The binder covers a surface of a nuclear transport factor 2 family protein from Alphaproteobacteria that spans a strand, helical segments and a loop near the C-terminus. It is a 71-residue minibinder with two helices and an N-terminal loop.

Target sequence: MRFGIAWMGAIFVLCNFTASHAEGARESDPVAVARSFFGAWATSSVDDLMAFMASDALVVSSGGLRLTGDAGLRRAFGGLKGLQNREYEVRPDGDKVAAHGKTWGYVPYVELDVEPGEWDSSIVVKNGRIEYFEWYYTPEFNTRLERACLQKPDYVIAGRRCLDFLAQAKAHTESARHK

Starting binder: LNENGKTPVQQEIEDAFQDMFNELTNIRGEMLAAVKSADISDEEKAAQLEKIRATFKGMFDALLDLQAKFQ

All structures and outcomes here come from computational prediction, and no binding has been measured.

At the start, the binder's N-terminal loop lies against target Leu65 and Arg66. Helix 1 runs past target Arg75 toward Val107, Pro108 and Glu111, and both helices meet the target loop from Asp154 to Arg161. Each candidate mutates the binder and is compared with the parent sequence, the best design up to that point.

## Candidate 1: Phe21→Thr

Phe21, in helix 1, packs against target Val156 and Gly159. The candidate scores about level with the parent sequence, which is retained. Threonine keeps both contacts and hydrogen bonds to the Gly159 backbone, perhaps offsetting the loss of the ring.

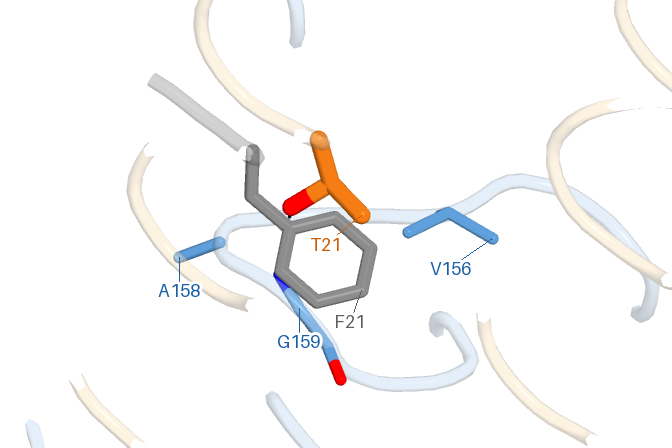
Phe21→Thr beside target Val156, Ala158 and Gly159, with the old side chain in gray, the new one in orange and target residues in blue. Only one of the repeated predictions is pictured each time, with dashes for its possible hydrogen bonds; the discussion ignores those that don't recur across predictions.

## Candidate 2: Thr25→Val

Thr25, in helix 1, rests on target Val107 and Pro108. The candidate is predicted to bind far worse and is dropped. The model cannot place it reliably on the target. Valine is nearly the same size as threonine, which suggests that the hydroxyl matters, although the contacts do not show why.

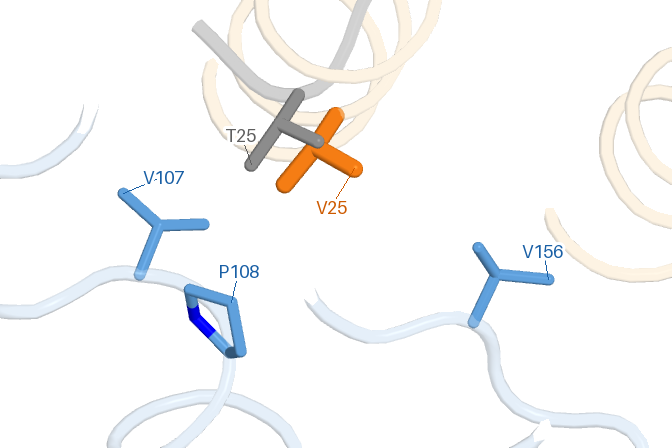
Thr25→Val with target Val107, Pro108 and Val156.

## Candidate 3: Asn4→Asp

Asn4, in the N-terminal loop, packs on target Leu65 and hydrogen bonds to the Arg66 backbone. The mutation brings a predicted loss and is not kept. Aspartate only grazes Arg66, possibly because it lacks the amide NH₂ with which asparagine can donate a hydrogen bond.

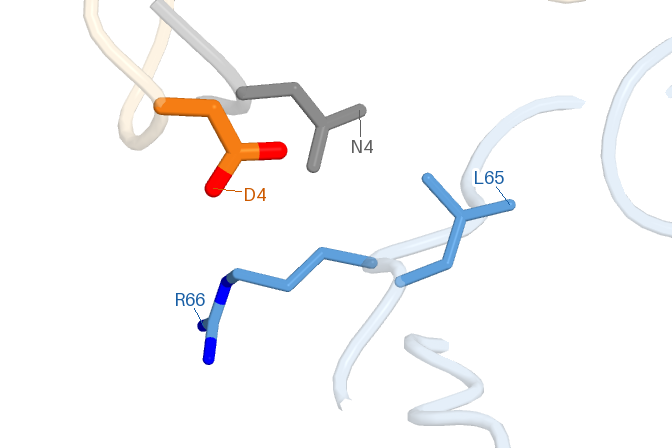
Asn4→Asp with target Leu65 and Arg66.

## Candidate 4: Leu32→Met + Gln67→Arg

Leu32, in helix 1, lies against target Glu111, while Gln67, in helix 2, just brushes target Gly159. The pair is predicted to bind better and becomes the parent sequence. Met32 makes little contact with Glu111, but Arg67 hydrogen bonds to the Gly159 backbone, despite the like charge of target Arg160 nearby. Binder Asp19 also packs on target Arg75. The new hydrogen bond may help, but neither mutation is tested alone.

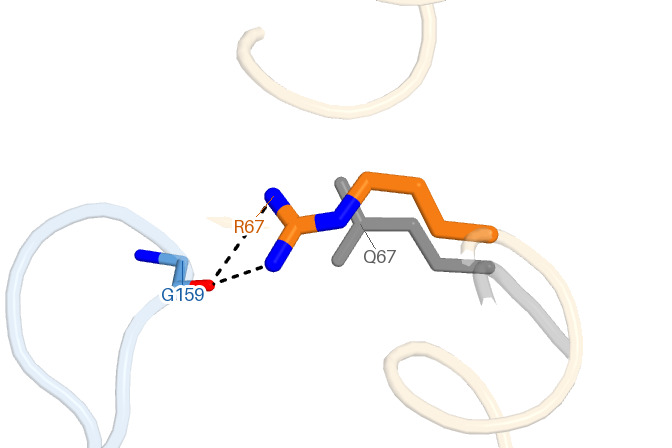
Gln67→Arg with target Gly159.

## Candidate 5: Lys57→Tyr + Leu64→Arg

In helix 2, Lys57 packs on target Asp154 and Leu64 on target Arg161. By the model, this candidate is much less likely to bind, and it is discarded. No dependable binding pose emerges. Removing a positive charge beside Asp154 and adding one beside Arg161 could each contribute.

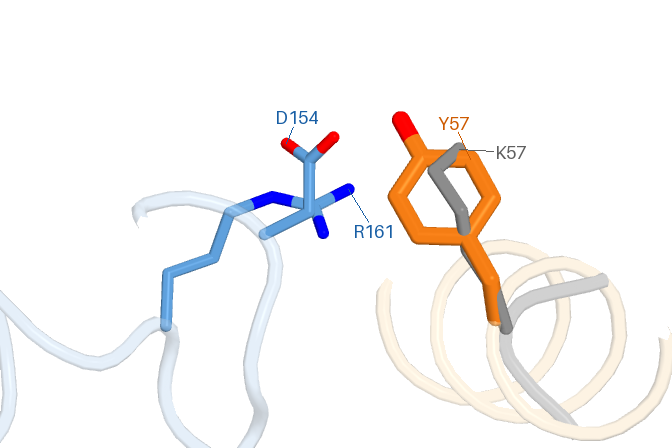
Lys57→Tyr, overlaid on the parent's pose, with target Asp154 and Arg161.

## Candidate 6: Ala33→Ser

Ala33, in helix 1, has no persistent contact with the target. Predicted binding is essentially unchanged, and the parent sequence stands. Serine also stays clear of the target, which probably explains why the added hydroxyl makes little difference.

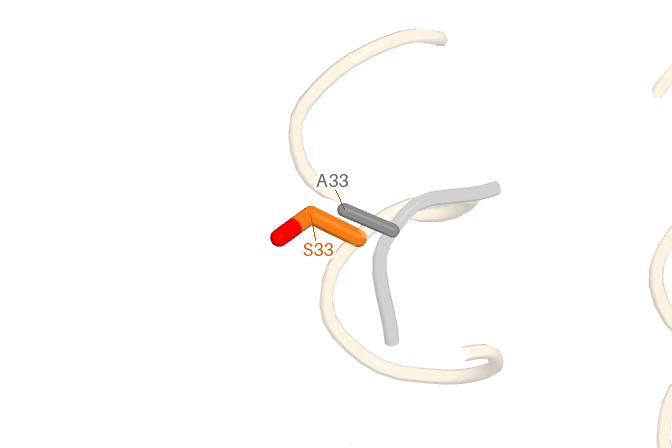
Ala33→Ser, with no target residue near enough to draw.

## Candidate 7: Phe60→Met

Phe60, in helix 2, sits against target Val156. This single mutation gives a predicted gain and is carried forward. Methionine keeps the Val156 contact. Elsewhere, binder Asn4 picks up packing on target Leu65, while binder Asp19 stops packing on target Arg75. A slimmer, more flexible side chain may fit against the valine more easily than a ring.

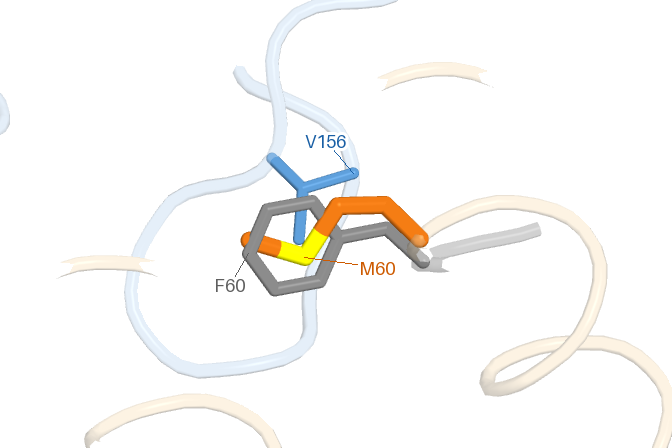
Phe60→Met with target Val156.

## Candidate 8: Thr25→Arg + Arg28→Tyr

Thr25 contacts target Val107 and Pro108. One turn along helix 1, Arg28 packs on target Glu111 and Tyr155, with a salt bridge to the first and a hydrogen bond to the second. The candidate scores far below the parent sequence and is rejected. The binder shifts, and Arg25 retains only Pro108. Tyr28 packs on Val107 and Glu111 and hydrogen bonds to the latter, but loses Tyr155. Given candidate 2, replacing Thr25 is a plausible cause, though position 28 may share responsibility.

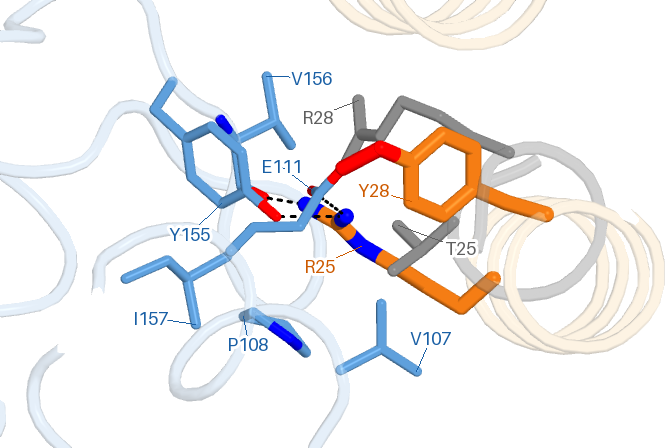
Thr25→Arg + Arg28→Tyr with target Val107, Pro108, Glu111, Tyr155, Val156 and Ile157.

## Candidate 9: Glu3→Ala + Leu64→Phe

Glu3, in the N-terminal loop, leans on target Arg66, and Leu64 on target Arg161. The pair is predicted to bind worse and is set aside. Ala3 still touches Arg66, and Phe64 spreads across target Val156, Gly159, Arg160 and Arg161. Broader contact need not mean a better fit: the ring may crowd the loop, or the lost charge at position 3 may matter.

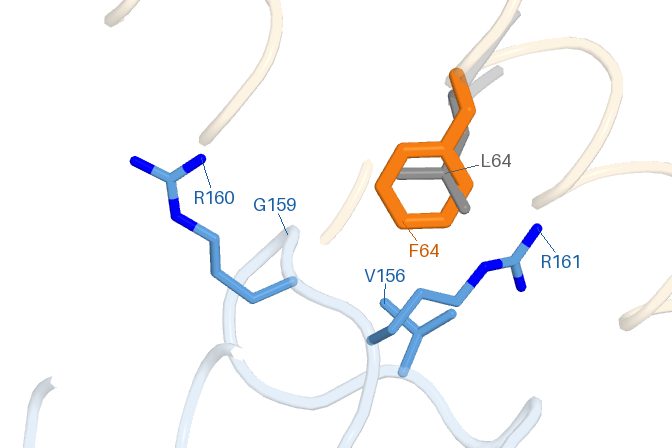
Leu64→Phe with target Val156, Gly159, Arg160 and Arg161.

## Candidate 10: Lys57→Asp + Leu64→Ala

Lys57 and Leu64 meet target Asp154 and Arg161, respectively. The result is a predicted loss, so the parent sequence stays. In a shifted pose, Asp57 only skims target Tyr155, and Ala64 scarcely reaches Val156 and Arg161. Binder Gln18 and Asn22 gain contacts at target Arg75, and Asn22 also at Gly79. These apparently fail to make up for looser packing by helix 2 and possible repulsion between Asp57 and Asp154.

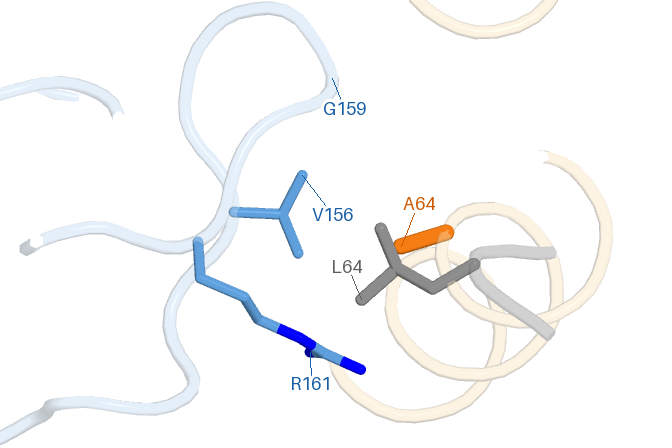
Leu64→Ala with target Val156, Gly159 and Arg161.

## Candidate 11: Gly29→Met + Leu64→Tyr

Gly29, in helix 1, lightly touches target Val107 and Glu111, while Leu64 packs on target Arg161. A large predicted loss rules this candidate out. Met29 reaches Val107, and Tyr64 covers target Gly159 through Arg161, but the binder moves. Its Phe21 loses target Val156, and its Thr25 loses Val107 and Pro108. Added bulk at either mutated site may push it off these nonpolar residues.

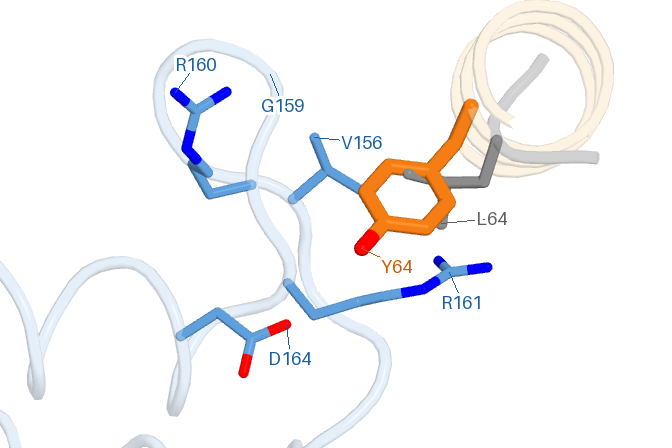
Leu64→Tyr with target Val156, Gly159, Arg160, Arg161 and Asp164.

## Candidate 12: Glu3→Arg + Phe21→Ile

Glu3 packs on target Arg66, and Phe21 on target Val156 and Gly159. The candidate is predicted to bind much worse and is not adopted. Arg3 makes no lasting contact, and binder Asn4 loses its hydrogen bond to the Arg66 backbone, consistent with repulsion between the arginines. Ile21 keeps Gly159 but not Val156, so either mutation could be responsible.

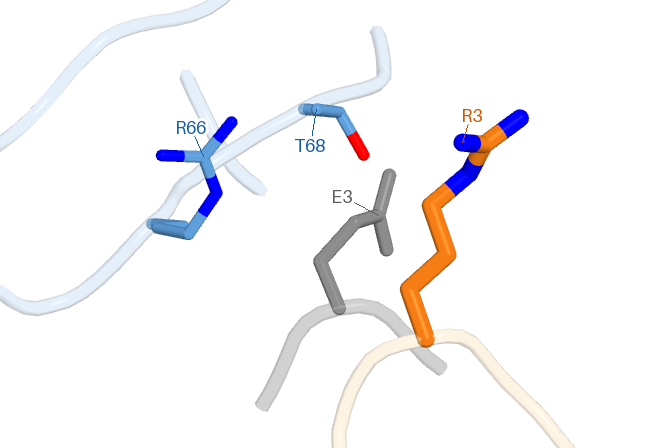
Glu3→Arg with target Arg66 and Thr68.

## Candidate 13: Asn4→Leu + Gln18→Glu

Asn4 contacts target Leu65 and the Arg66 backbone, while Gln18, in helix 1, marginally touches target Ala158. The pair scores far below the parent sequence and is dropped. Glu18 packs on target Arg75, but Leu4, whose side chain cannot hydrogen bond, has no stable contact. This agrees with candidate 3 in suggesting a role for Asn4, though Glu18 may also contribute.

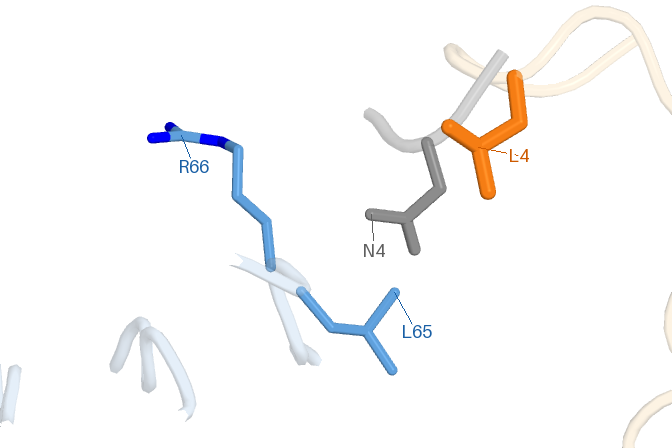
Asn4→Leu with target Leu65 and Arg66.

## Candidate 14: Arg28→Lys + Met60→Glu

Arg28 forms a salt bridge with target Glu111 and a hydrogen bond with Tyr155, and Met60 packs on target Val156. By the model, the candidate is more likely to bind, and it becomes the parent sequence. Lys28 gives up both bonds and only brushes target Val107 and Tyr155, while Glu60 keeps the Val156 contact. The pose shifts: binder Gln18 packs on target Arg75, and binder Asn22 hydrogen bonds to the Arg75 backbone and packs on Gly78. This reseating of helix 1 may explain the gain, which cannot be assigned to either mutation.

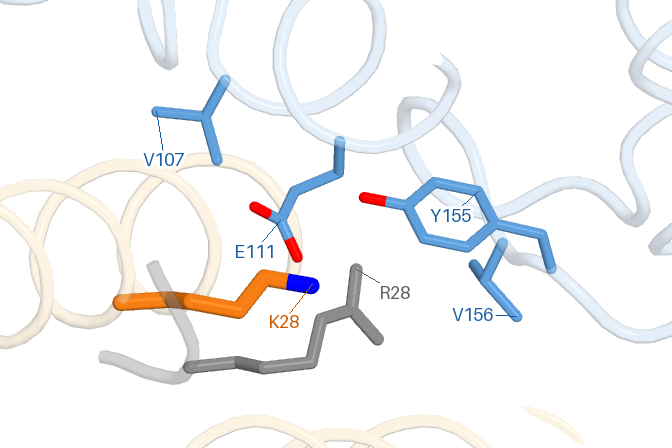
Arg28→Lys with target Val107, Glu111, Tyr155 and Val156.

## Candidate 15: Glu3→Leu + Glu60→Asp

Glu3 now forms a salt bridge with target Arg66, and Glu60 lies against target Val156. The model shows no clear change, and the parent sequence is kept. Leu3 packs on Arg66, Asp60 still reaches Val156, and binder Lys28 gains a salt bridge with target Glu111. The lost and gained interactions may roughly cancel.

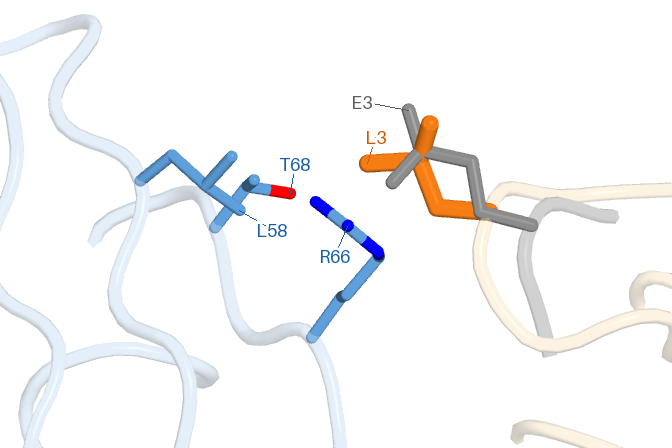
Glu3→Leu with target Leu58, Arg66 and Thr68.

## Candidate 16: Gln18→Val + Glu60→Tyr

In this parent sequence, Gln18 packs on target Arg75 and hydrogen bonds to the Ala158 backbone, while Glu60 contacts target Val156. The candidate is predicted to bind worse and is left behind. Val18 keeps Arg75 but cannot make the hydrogen bond, and Tyr60 stays on Val156. Binder Asn22 and Asn26 lose contacts along target Gly78 to Lys81, although Asn26 finds the Gly78 backbone. The missing Ala158 bond or the return of a ring at position 60 could account for the loss.

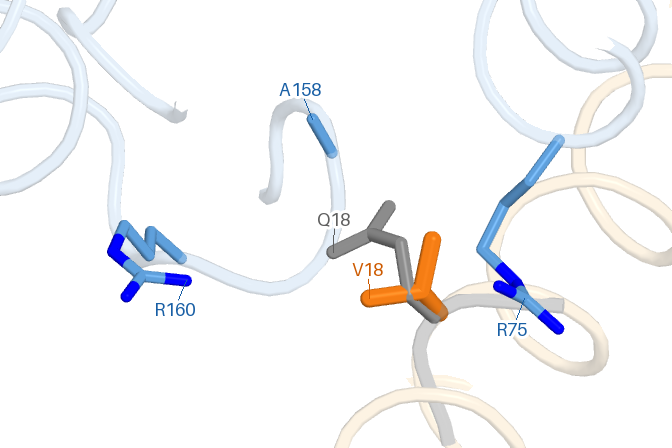
Gln18→Val with target Arg75, Ala158 and Arg160.

## Candidate 17: Phe21→Leu + Arg53→Leu

Phe21 packs on target Val156 and Gly159, and Arg53, in helix 2, forms a salt bridge with target Glu111. The pair brings a large predicted loss and is discarded. Leu21 misses Val156, Leu53 hardly reaches Glu111, and helix 1 loses packing on target Gly78, Gly79 and Lys81. Binder Lys28 pairs with Glu111 instead, apparently without compensating. Either mutation may underlie the loss.

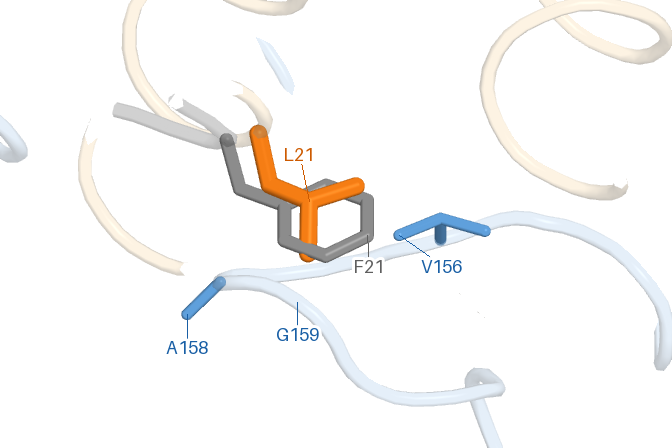
Phe21→Leu with target Val156, Ala158 and Gly159.

## What the predictions favor

The best design is candidate 14, which differs from the start by Arg28→Lys + Leu32→Met + Phe60→Glu + Gln67→Arg. It is predicted to bind far better than the starting binder, with a confidently modelled interface.

Final binder: LNENGKTPVQQEIEDAFQDMFNELTNIKGEMMAAVKSADISDEEKAAQLEKIRATFKGMEDALLDLRAKFQ

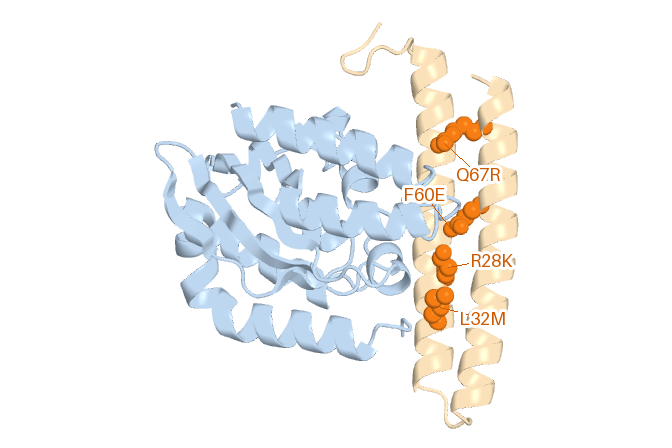
The final complex, with the target in pale blue, the binder in pale orange and side chains that differ from the start as orange spheres.

The predictions favor a binder that pairs with the target's charges: Asp15 and Asp19 with target Arg75, Glu30 with Lys81, Arg53 with Glu111, and Asp61 with Arg161. Binder Gln18, Asn22, Asn26 and Arg67 supply hydrogen bonds to the target backbone at Ala158, Arg75, Lys81 and Gly159, respectively. Most of these roles are inferred from the structure and not tested singly.

Against target Val107 and Pro108, the model prefers threonine at binder position 25, where even valine is strongly disfavored. Position 21 appears to need a side chain that holds both target Val156 and Gly159, as phenylalanine and threonine do. Position 60, also on Val156, accepts methionine or an acidic residue, and seems better without a ring. Lys57 and Leu64 are best retained, since every candidate replacing them is predicted to bind worse, though always with two mutations at once.

In the N-terminal loop, asparagine is favored at position 4 in the earlier pose, although it is not among the final design's main contacts. Glu3 pairs with target Arg66, but that salt bridge appears replaceable. The predictions caution against placing arginine opposite target Arg66 or Arg161, and against added bulk that lifts helix 1 off Val107, Pro108 and Val156.